# Shaping a nanobody against YhbY

The target is YhbY, a bacterial RNA-binding protein involved in ribosome assembly, here from Pseudomonadota. The site comprises its N-terminal tail and first helix, a second helix rich in acidic residues, and a neighbouring strand.

Target sequence: MSTLLTSAQTRFLRGQAHDLKAMLQVGGKGVTDALVAEIDLALEHHELIKVKVAAEDREARDAMISDLADRTGAALVQRIGHTAVLYRQSKDKRQIVLPRN

Starting nanobody: QVQLVETGGGLVQPGGSLRLSCTASGFSFEYYYMNWVRQAPGKGLEWLSLISGRRGDTSYADSVKGRFTISRDNAKNTLYLQMNSLQPDDTAVYFCARDSMDVVVANEINADHWGQGTQVTVSS

All structures and outcomes here come from computation, and none has been measured in an experiment. Numbering runs sequentially along each chain and follows no antibody scheme. Target residues are always labelled as such, and the rest belong to the binder, whose three binding loops are CDR1, CDR2 and CDR3. Each variant is made from and compared with the current lead, initially the starting nanobody.

## The acidic helix and the start of the first helix

The first variant combines F27R, Y31L and R55K. F27 grazes target E59, Y31 rests against target A63 and S66, and R55 hydrogen-bonds with target D70. If these substitutions go ahead, the current lead is predicted to remain by far the better binder. The variant cannot be placed reliably on the target. Leucine lacks tyrosine's broad ring and lysine has fewer hydrogen-bond donors than arginine, so either may undermine the hold on the helix.

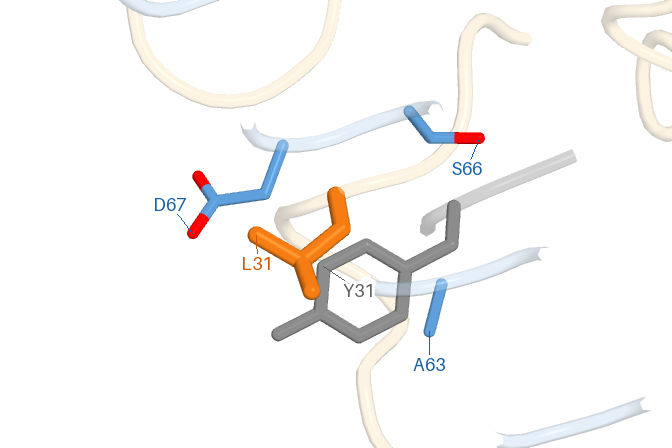
Y31L beside target A63, S66 and D67, with the old side chain gray, the new one orange and target residues blue. Dashes in these pictures mark polar contacts in a single prediction; the discussion ignores those that don't recur across predictions.

Next come G53S, S100N and N107D. G53 has no lasting contact, the S100 backbone hydrogen-bonds to target R58, and N107 bonds to the backbone of target S7. The set reads as a gain for predicted binding and becomes the current lead. S53 bonds to target S66, N100 keeps the backbone bond, and D107 lies against target T6 and S7, bonding to both backbone and side chain of the latter. Aspartate suits the exposed NH groups at the start of a helix, which may contribute, although its effect is not isolated.

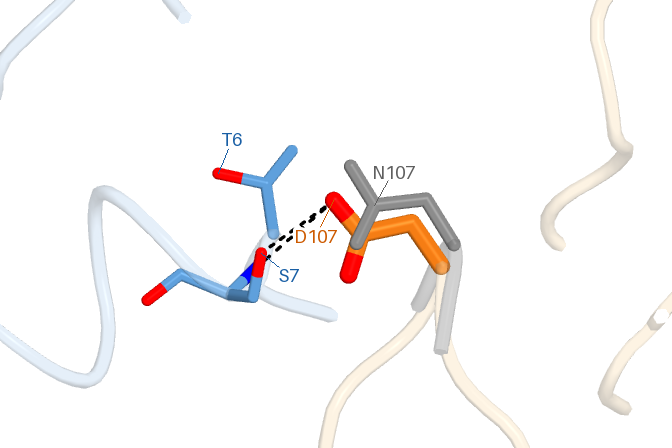
N107D beside target T6 and S7.

N100S, V103P and A106S all fall in CDR3. N100 bonds through its backbone to target R58, V103 brushes target T10, V77 and Q78, and A106 sits against target L4 while pairing backbones with target L5. Together they render the binder far less potent in the prediction, with no dependable bound arrangement. Proline removes a backbone NH and restricts the chain, so it may distort the loop, but the other substitutions could share the blame.

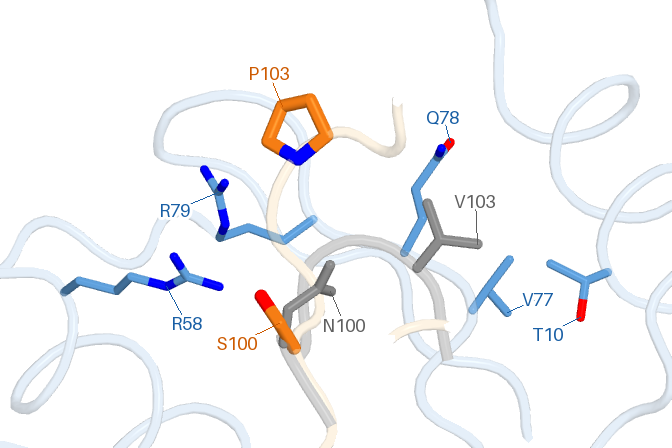
V103P and N100S laid onto the earlier design's pose, near target T10, R58, V77, Q78 and R79.

S53G and N100S restore two starting residues, accompanied by D99T. S53 bonds to target S66 and N100 to target R58, while D99 has no regular partner. If we introduce all three, we see tighter predicted binding, so the current lead is now the starting nanobody plus D99T and N107D. G53 only skims target D70, S100 only skims target R58, and T99 makes no stable contact. The contacts do not explain the gain, though shedding a negative charge near an acidic surface might help.

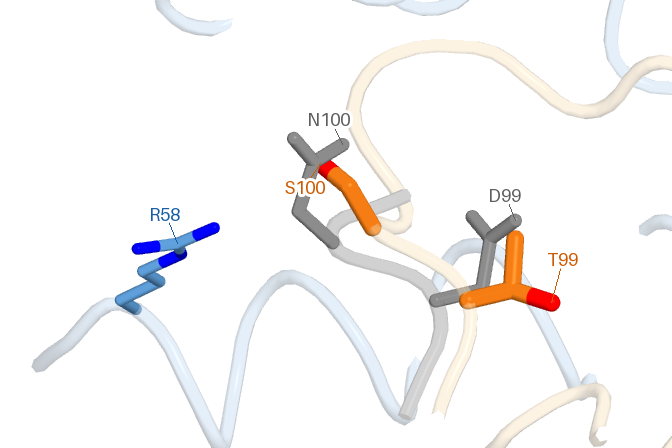
N100S and D99T with target R58.

## CDR3 along the tail and strand

S28T, V103D and A106T follow. The S28 backbone bonds to target E59, V103 lightly meets target T10, R14, L76 and V77, and A106 holds target L4 and L5. Relative to the current lead, predicted binding deteriorates sharply. D103 gains a salt bridge to target R14, but T28 loses its contact, and T106 reaches the backbone of target L5 through its side chain instead of its own backbone. The original backbone pairing may be worth more than an added charge pair.

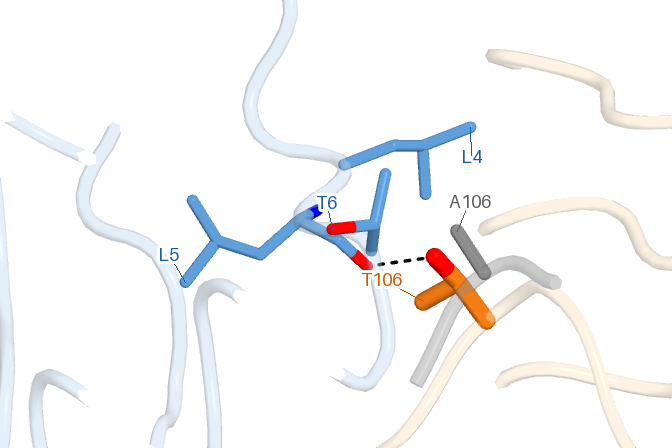
A106T beside target L4, L5 and T6.

Another variant carries Y31T, D102A and E108R. Y31 covers target A63 and S66, D102 has both a backbone pairing and a salt bridge with target R79, and E108 leans on target S7. With these changes made, the current lead is expected to be much the better binder. No trustworthy placement emerges. Losing an aromatic surface and two acidic side chains plausibly disturbs several parts of the interface at once.

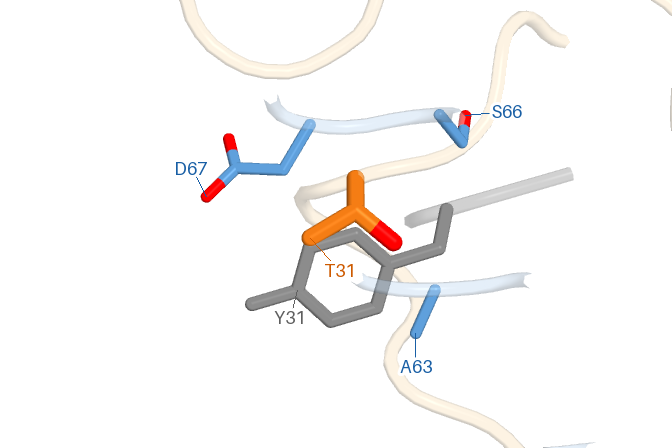
Y31T beside target A63, S66 and D67.

Now consider R54M, D102E and D107N. R54 forms a salt bridge with target D67 and contacts target D70, D102 engages target R79, and D107 holds target T6 and S7. As modelled, this is a large loss for binding, and the variant's position on the target is uncertain. Methionine cannot make the salt bridge, and even the two conservative substitutions alter reach or charge, so any of the three could contribute.

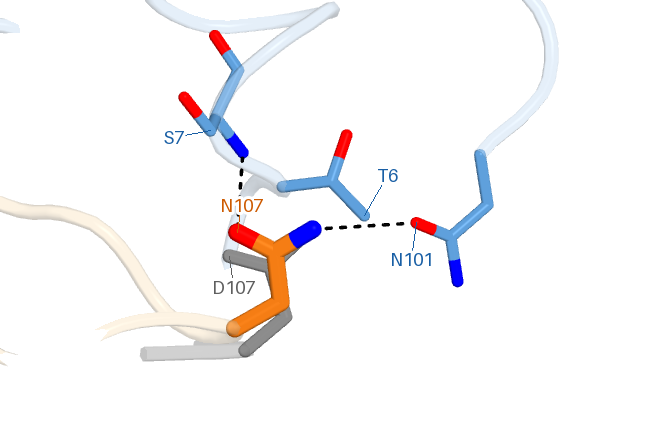
D107N with target T6, S7 and N101.

## CDR2 between the acidic helix and the tail

S28T, G53T and S100P change three small residues. S28 bonds through its backbone to target E59, while G53 and S100 just reach target D70 and R58, respectively. The substitutions leave the binder much less potent in the model. T53 and R54 gain polar contacts with target D70, but T28 and P100 have no steady partners, Y31 stops lying against target S66, and Y32 loses target D62. Added bulk or a stiffer CDR3 may unseat the tyrosines.

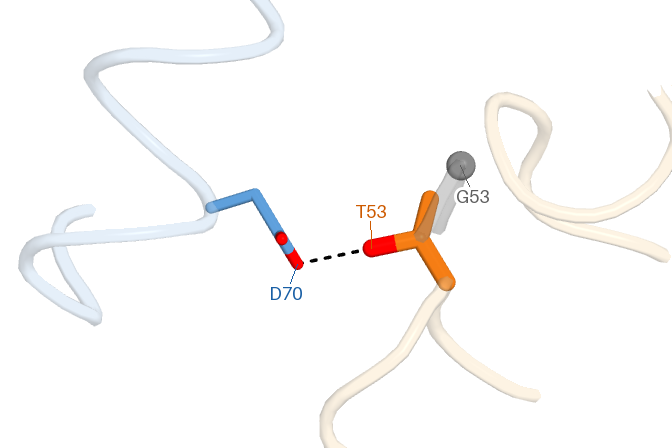
G53T beside target D70.

G53Q and D107Q place glutamine at two sites. G53 grazes target D70, and D107 bonds to both backbone and side chain of target S7. If we introduce the pair, we can expect much looser binding. Q53 lies against target S66 and bonds to it, but Q107 keeps only the backbone bond to target S7, and A106 comes off target L4. A longer, neutral side chain may fit the start of the helix less well than aspartate, though Q53 could also be costly.

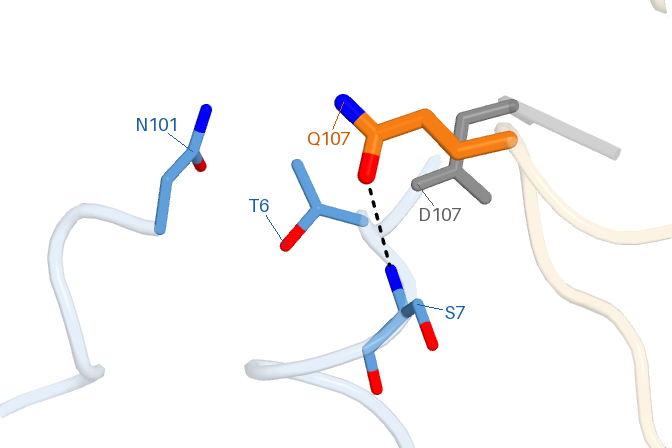
D107Q with target T6, S7 and N101.

The next variant joins S28T, D57E and T99D. S28 bonds to target E59, D57 bonds to target T3 and rests on target L4, and T99 has no persistent contact. Against the current lead, computed binding falls steeply. T28 still bonds to target E59 and E57 extends its contact with target T3, while R55 leaves target G73 and M101 leaves target D62. Restoring the charge at position 99 may unsettle CDR3 near the acidic helix.

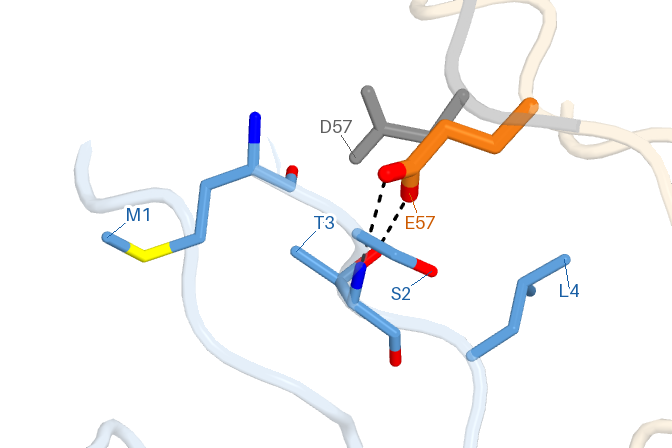
D57E beside target M1, S2, T3 and L4.

S28T and D57E appear again, now with E30K. S28 and D57 start from the same contacts, and E30 has no regular partner. If this set goes ahead, the current lead is predicted to be roughly matched, and it stays in place. T28 bonds to target E59, E57 spreads across target S2, T3 and L4, and K30 remains unengaged. Comparison with the previous variant points to T99D as the likely liability there, although E30K could be compensating here.

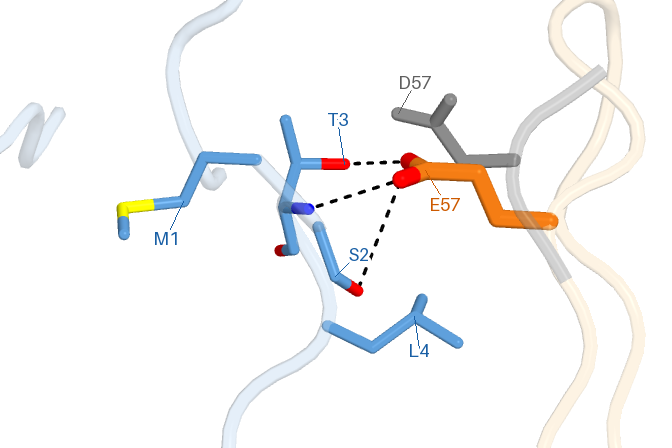
D57E, in the variant carrying E30K, beside target M1, S2, T3 and L4.

R55Y, D57Y and D107L replace three charged residues. R55 has a salt bridge to target D70 and hydrogen bonds to target T3 and the backbones of target A69 and D70. D57 holds target T3 and L4, and D107 holds target T6 and S7. The prediction amounts to a heavy loss for binding, with no credible complex. These positions probably depend on directed polar interactions that rings and leucine reproduce poorly.

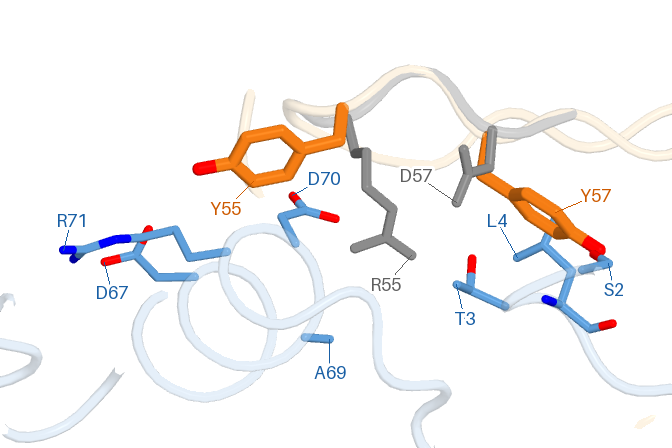
R55Y and D57Y laid onto the earlier design's pose, near target S2, T3, L4, A69 and D70.

## Across the strand and the helix face

G53L, V103D and A106G come together. G53 skims target D70, V103 sits loosely between the target's first helix and strand, and A106 contacts target L4 and L5. They render the binder far weaker in the prediction. The nanobody shifts: L53 meets target S66 and the D103 backbone bonds to target R14, but G106 disengages and Y32 loses target D62. Glycine lacks alanine's methyl group and is more flexible, which may release the tail, while leucine may crowd the helix.

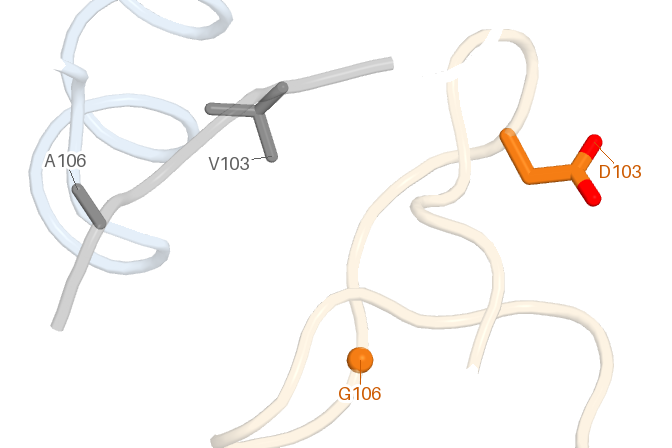
V103D and A106G with the old binder laid onto the new pose and no target residue near enough to draw.

R55F, V103L and V104L each introduce a hydrophobic side chain. R55 bonds around target D70 and to target T3, V103 makes only glancing contacts, and V104 rests on target L76. With them in place, modelled binding is much looser. L103 nestles against target T10, R14 and Q78, and L104 retains target L76, but F55 merely leans on target D70. The extra packing apparently cannot repay the loss of arginine's polar network.

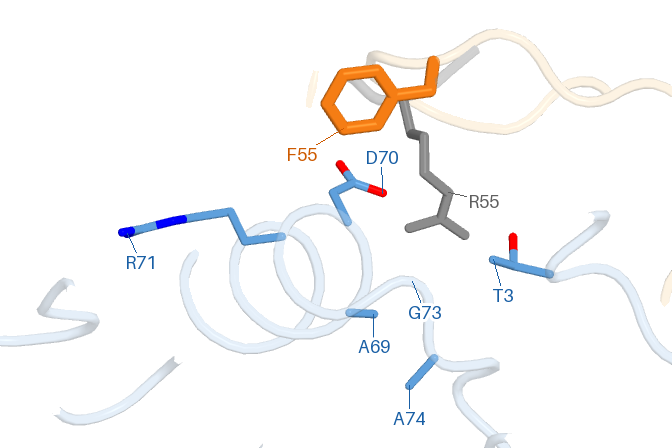
R55F among target T3, A69, D70, R71, G73 and A74.

Next are Y31W, Y32F and S52K. Y31 lies on target A63 and S66, Y32 presses against target D62 and hydrogen-bonds to it, and S52 brushes target D70. Relative to the current lead, predicted binding worsens greatly, and no reliable arrangement is found. Phenylalanine lacks the tyrosine hydroxyl and the other two substitutions add bulk, so lost bonding and crowding are both possible causes.

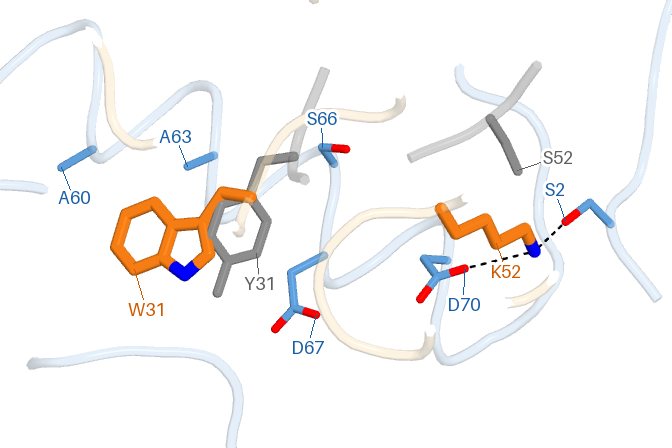
Y31W and S52K near target A63, S66, D67 and D70.

L50M and R55S both alter CDR2. L50 touches target L4, and R55 links the target's tail to the end of its acidic helix. If the pair goes ahead, the current lead is expected to bind far better than the variant. M50 keeps target L4 and S55 bonds to target D70, but Y31 no longer lies against target S66 and Y32 loses target D62. Serine cannot span arginine's distance, so the binder may settle toward target D70 at the expense of CDR1.

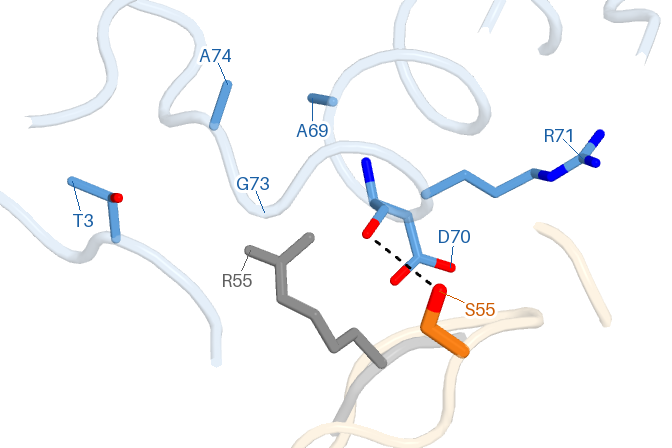
R55S among target T3, A69, D70, R71, G73 and A74.

E30L, Y32R and D57S span two loops. E30 has no lasting contact, Y32 holds target D62, and D57 engages target T3 and L4. The computed result is a major loss for binding. R32 only grazes target E59, D62 and S66, while S57 moves to target S2. A positive charge near acidic residues does not guarantee a salt bridge, and the tyrosine's shape and hydroxyl probably fit this spot better.

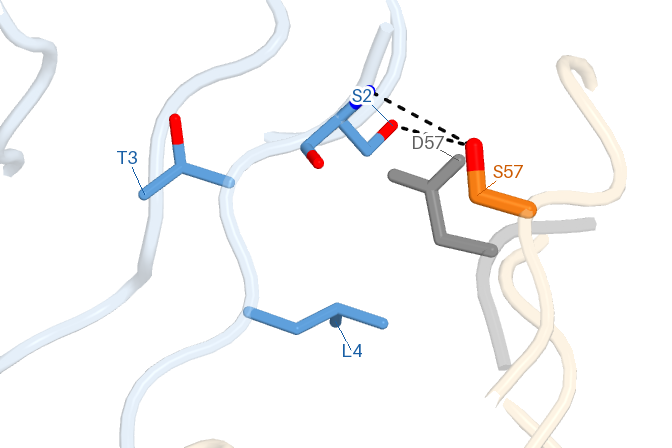
D57S beside target S2, T3 and L4.

T58I and V103T change two lightly engaged residues. T58 skims target L4, and V103 brushes target T10, R14, L76 and V77. The pair renders the binder more potent in the prediction, and both substitutions enter the current lead. I58 still only skims target L4, but T103 hydrogen-bonds to the backbone of target V77. R55 gains bonds to the backbones of target T3 and A74, while Y33 and L50 ease off target L4 and D57 loses its bond to target T3. Threonine keeps valine's branched shape while offering the strand a hydroxyl, a plausible benefit that cannot be separated from T58I.

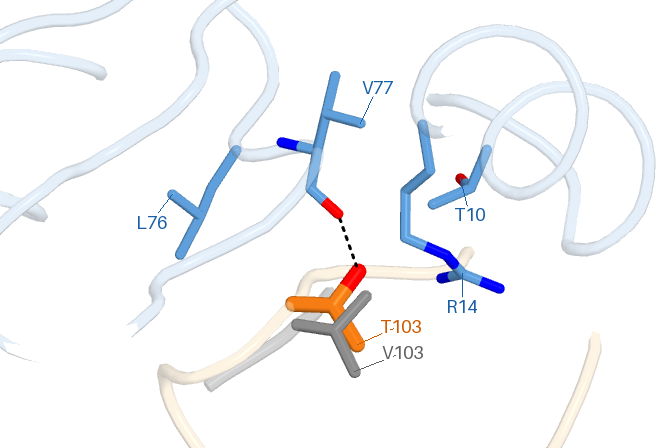
V103T among target T10, R14, L76 and V77.

Y32F, Y33R and S100N form another combination. Y32 bonds to target D62, Y33 lightly touches target L4 and D70, and S100 now has no steady partner. If we introduce them, we see much looser predicted binding. The binder shifts, with F32 against target D62, A63 and S66 but lacking the hydrogen bond. R33 reaches target A69, D70 and A74, N100 bonds to target R79, and R55 loses contacts with target S2 and T3. The new interactions may pull the binder out of a more favorable position.

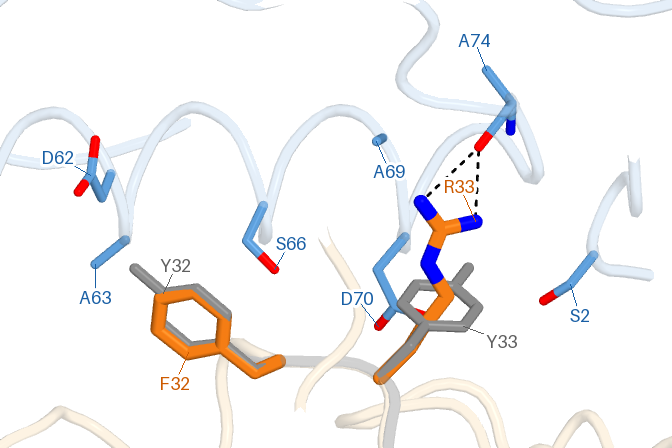
Y33R and Y32F with the old binder laid onto the new pose, near target D62, A63, S66, A69, D70 and A74.

## The whole interface

The best design overall carries T58I, D99T, V103T and N107D. It is predicted to bind far better than the starting nanobody, and its interface is modelled with confidence.

Final sequence: QVQLVETGGGLVQPGGSLRLSCTASGFSFEYYYMNWVRQAPGKGLEWLSLISGRRGDISYADSVKGRFTISRDNAKNTLYLQMNSLQPDDTAVYFCARTSMDTVVADEINADHWGQGTQVTVSS

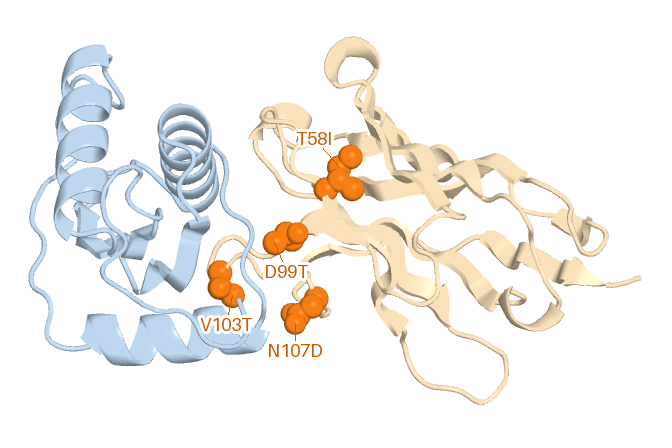
The final complex, with the target pale blue, the binder pale orange and side chains that differ from the start as orange spheres.

Along the target's acidic helix, the predictions favor tyrosines at binder positions 31 and 32, the first covering target A63, S66 and D67 and the second bonding to target D62. M101 lies alongside them, and salt bridges join R98 to target E59 and D112 to target R58. Position 55 is best served by arginine, long enough to bond to backbone in both the tail and the helix end. Neutral threonine appears preferable to aspartate at 99, despite making no steady contact.

Along the target's strand and tail, they favor compact residues that engage the backbone. D102 and V104 pair backbones with target R79 and L76, and T103 offers its hydroxyl to target V77. V105 rests on target S7 and T10, A106 fits against target L4 while pairing with target L5, and D107 bonds to target S7. An acidic residue at 57 holds the tail, with glutamate apparently tolerated in one combination.

The predictions argue against replacing Y31, Y32, R55, D102 or A106, going larger than serine at 53, putting aspartate or proline at 103, or giving up aspartate at 107. Because the substitutions always come in groups, each preference is an inference. The recurring pattern is that new contacts seldom help predicted binding when they come at the cost of the tyrosines' seat on the helix or CDR3's backbone pairing with the tail.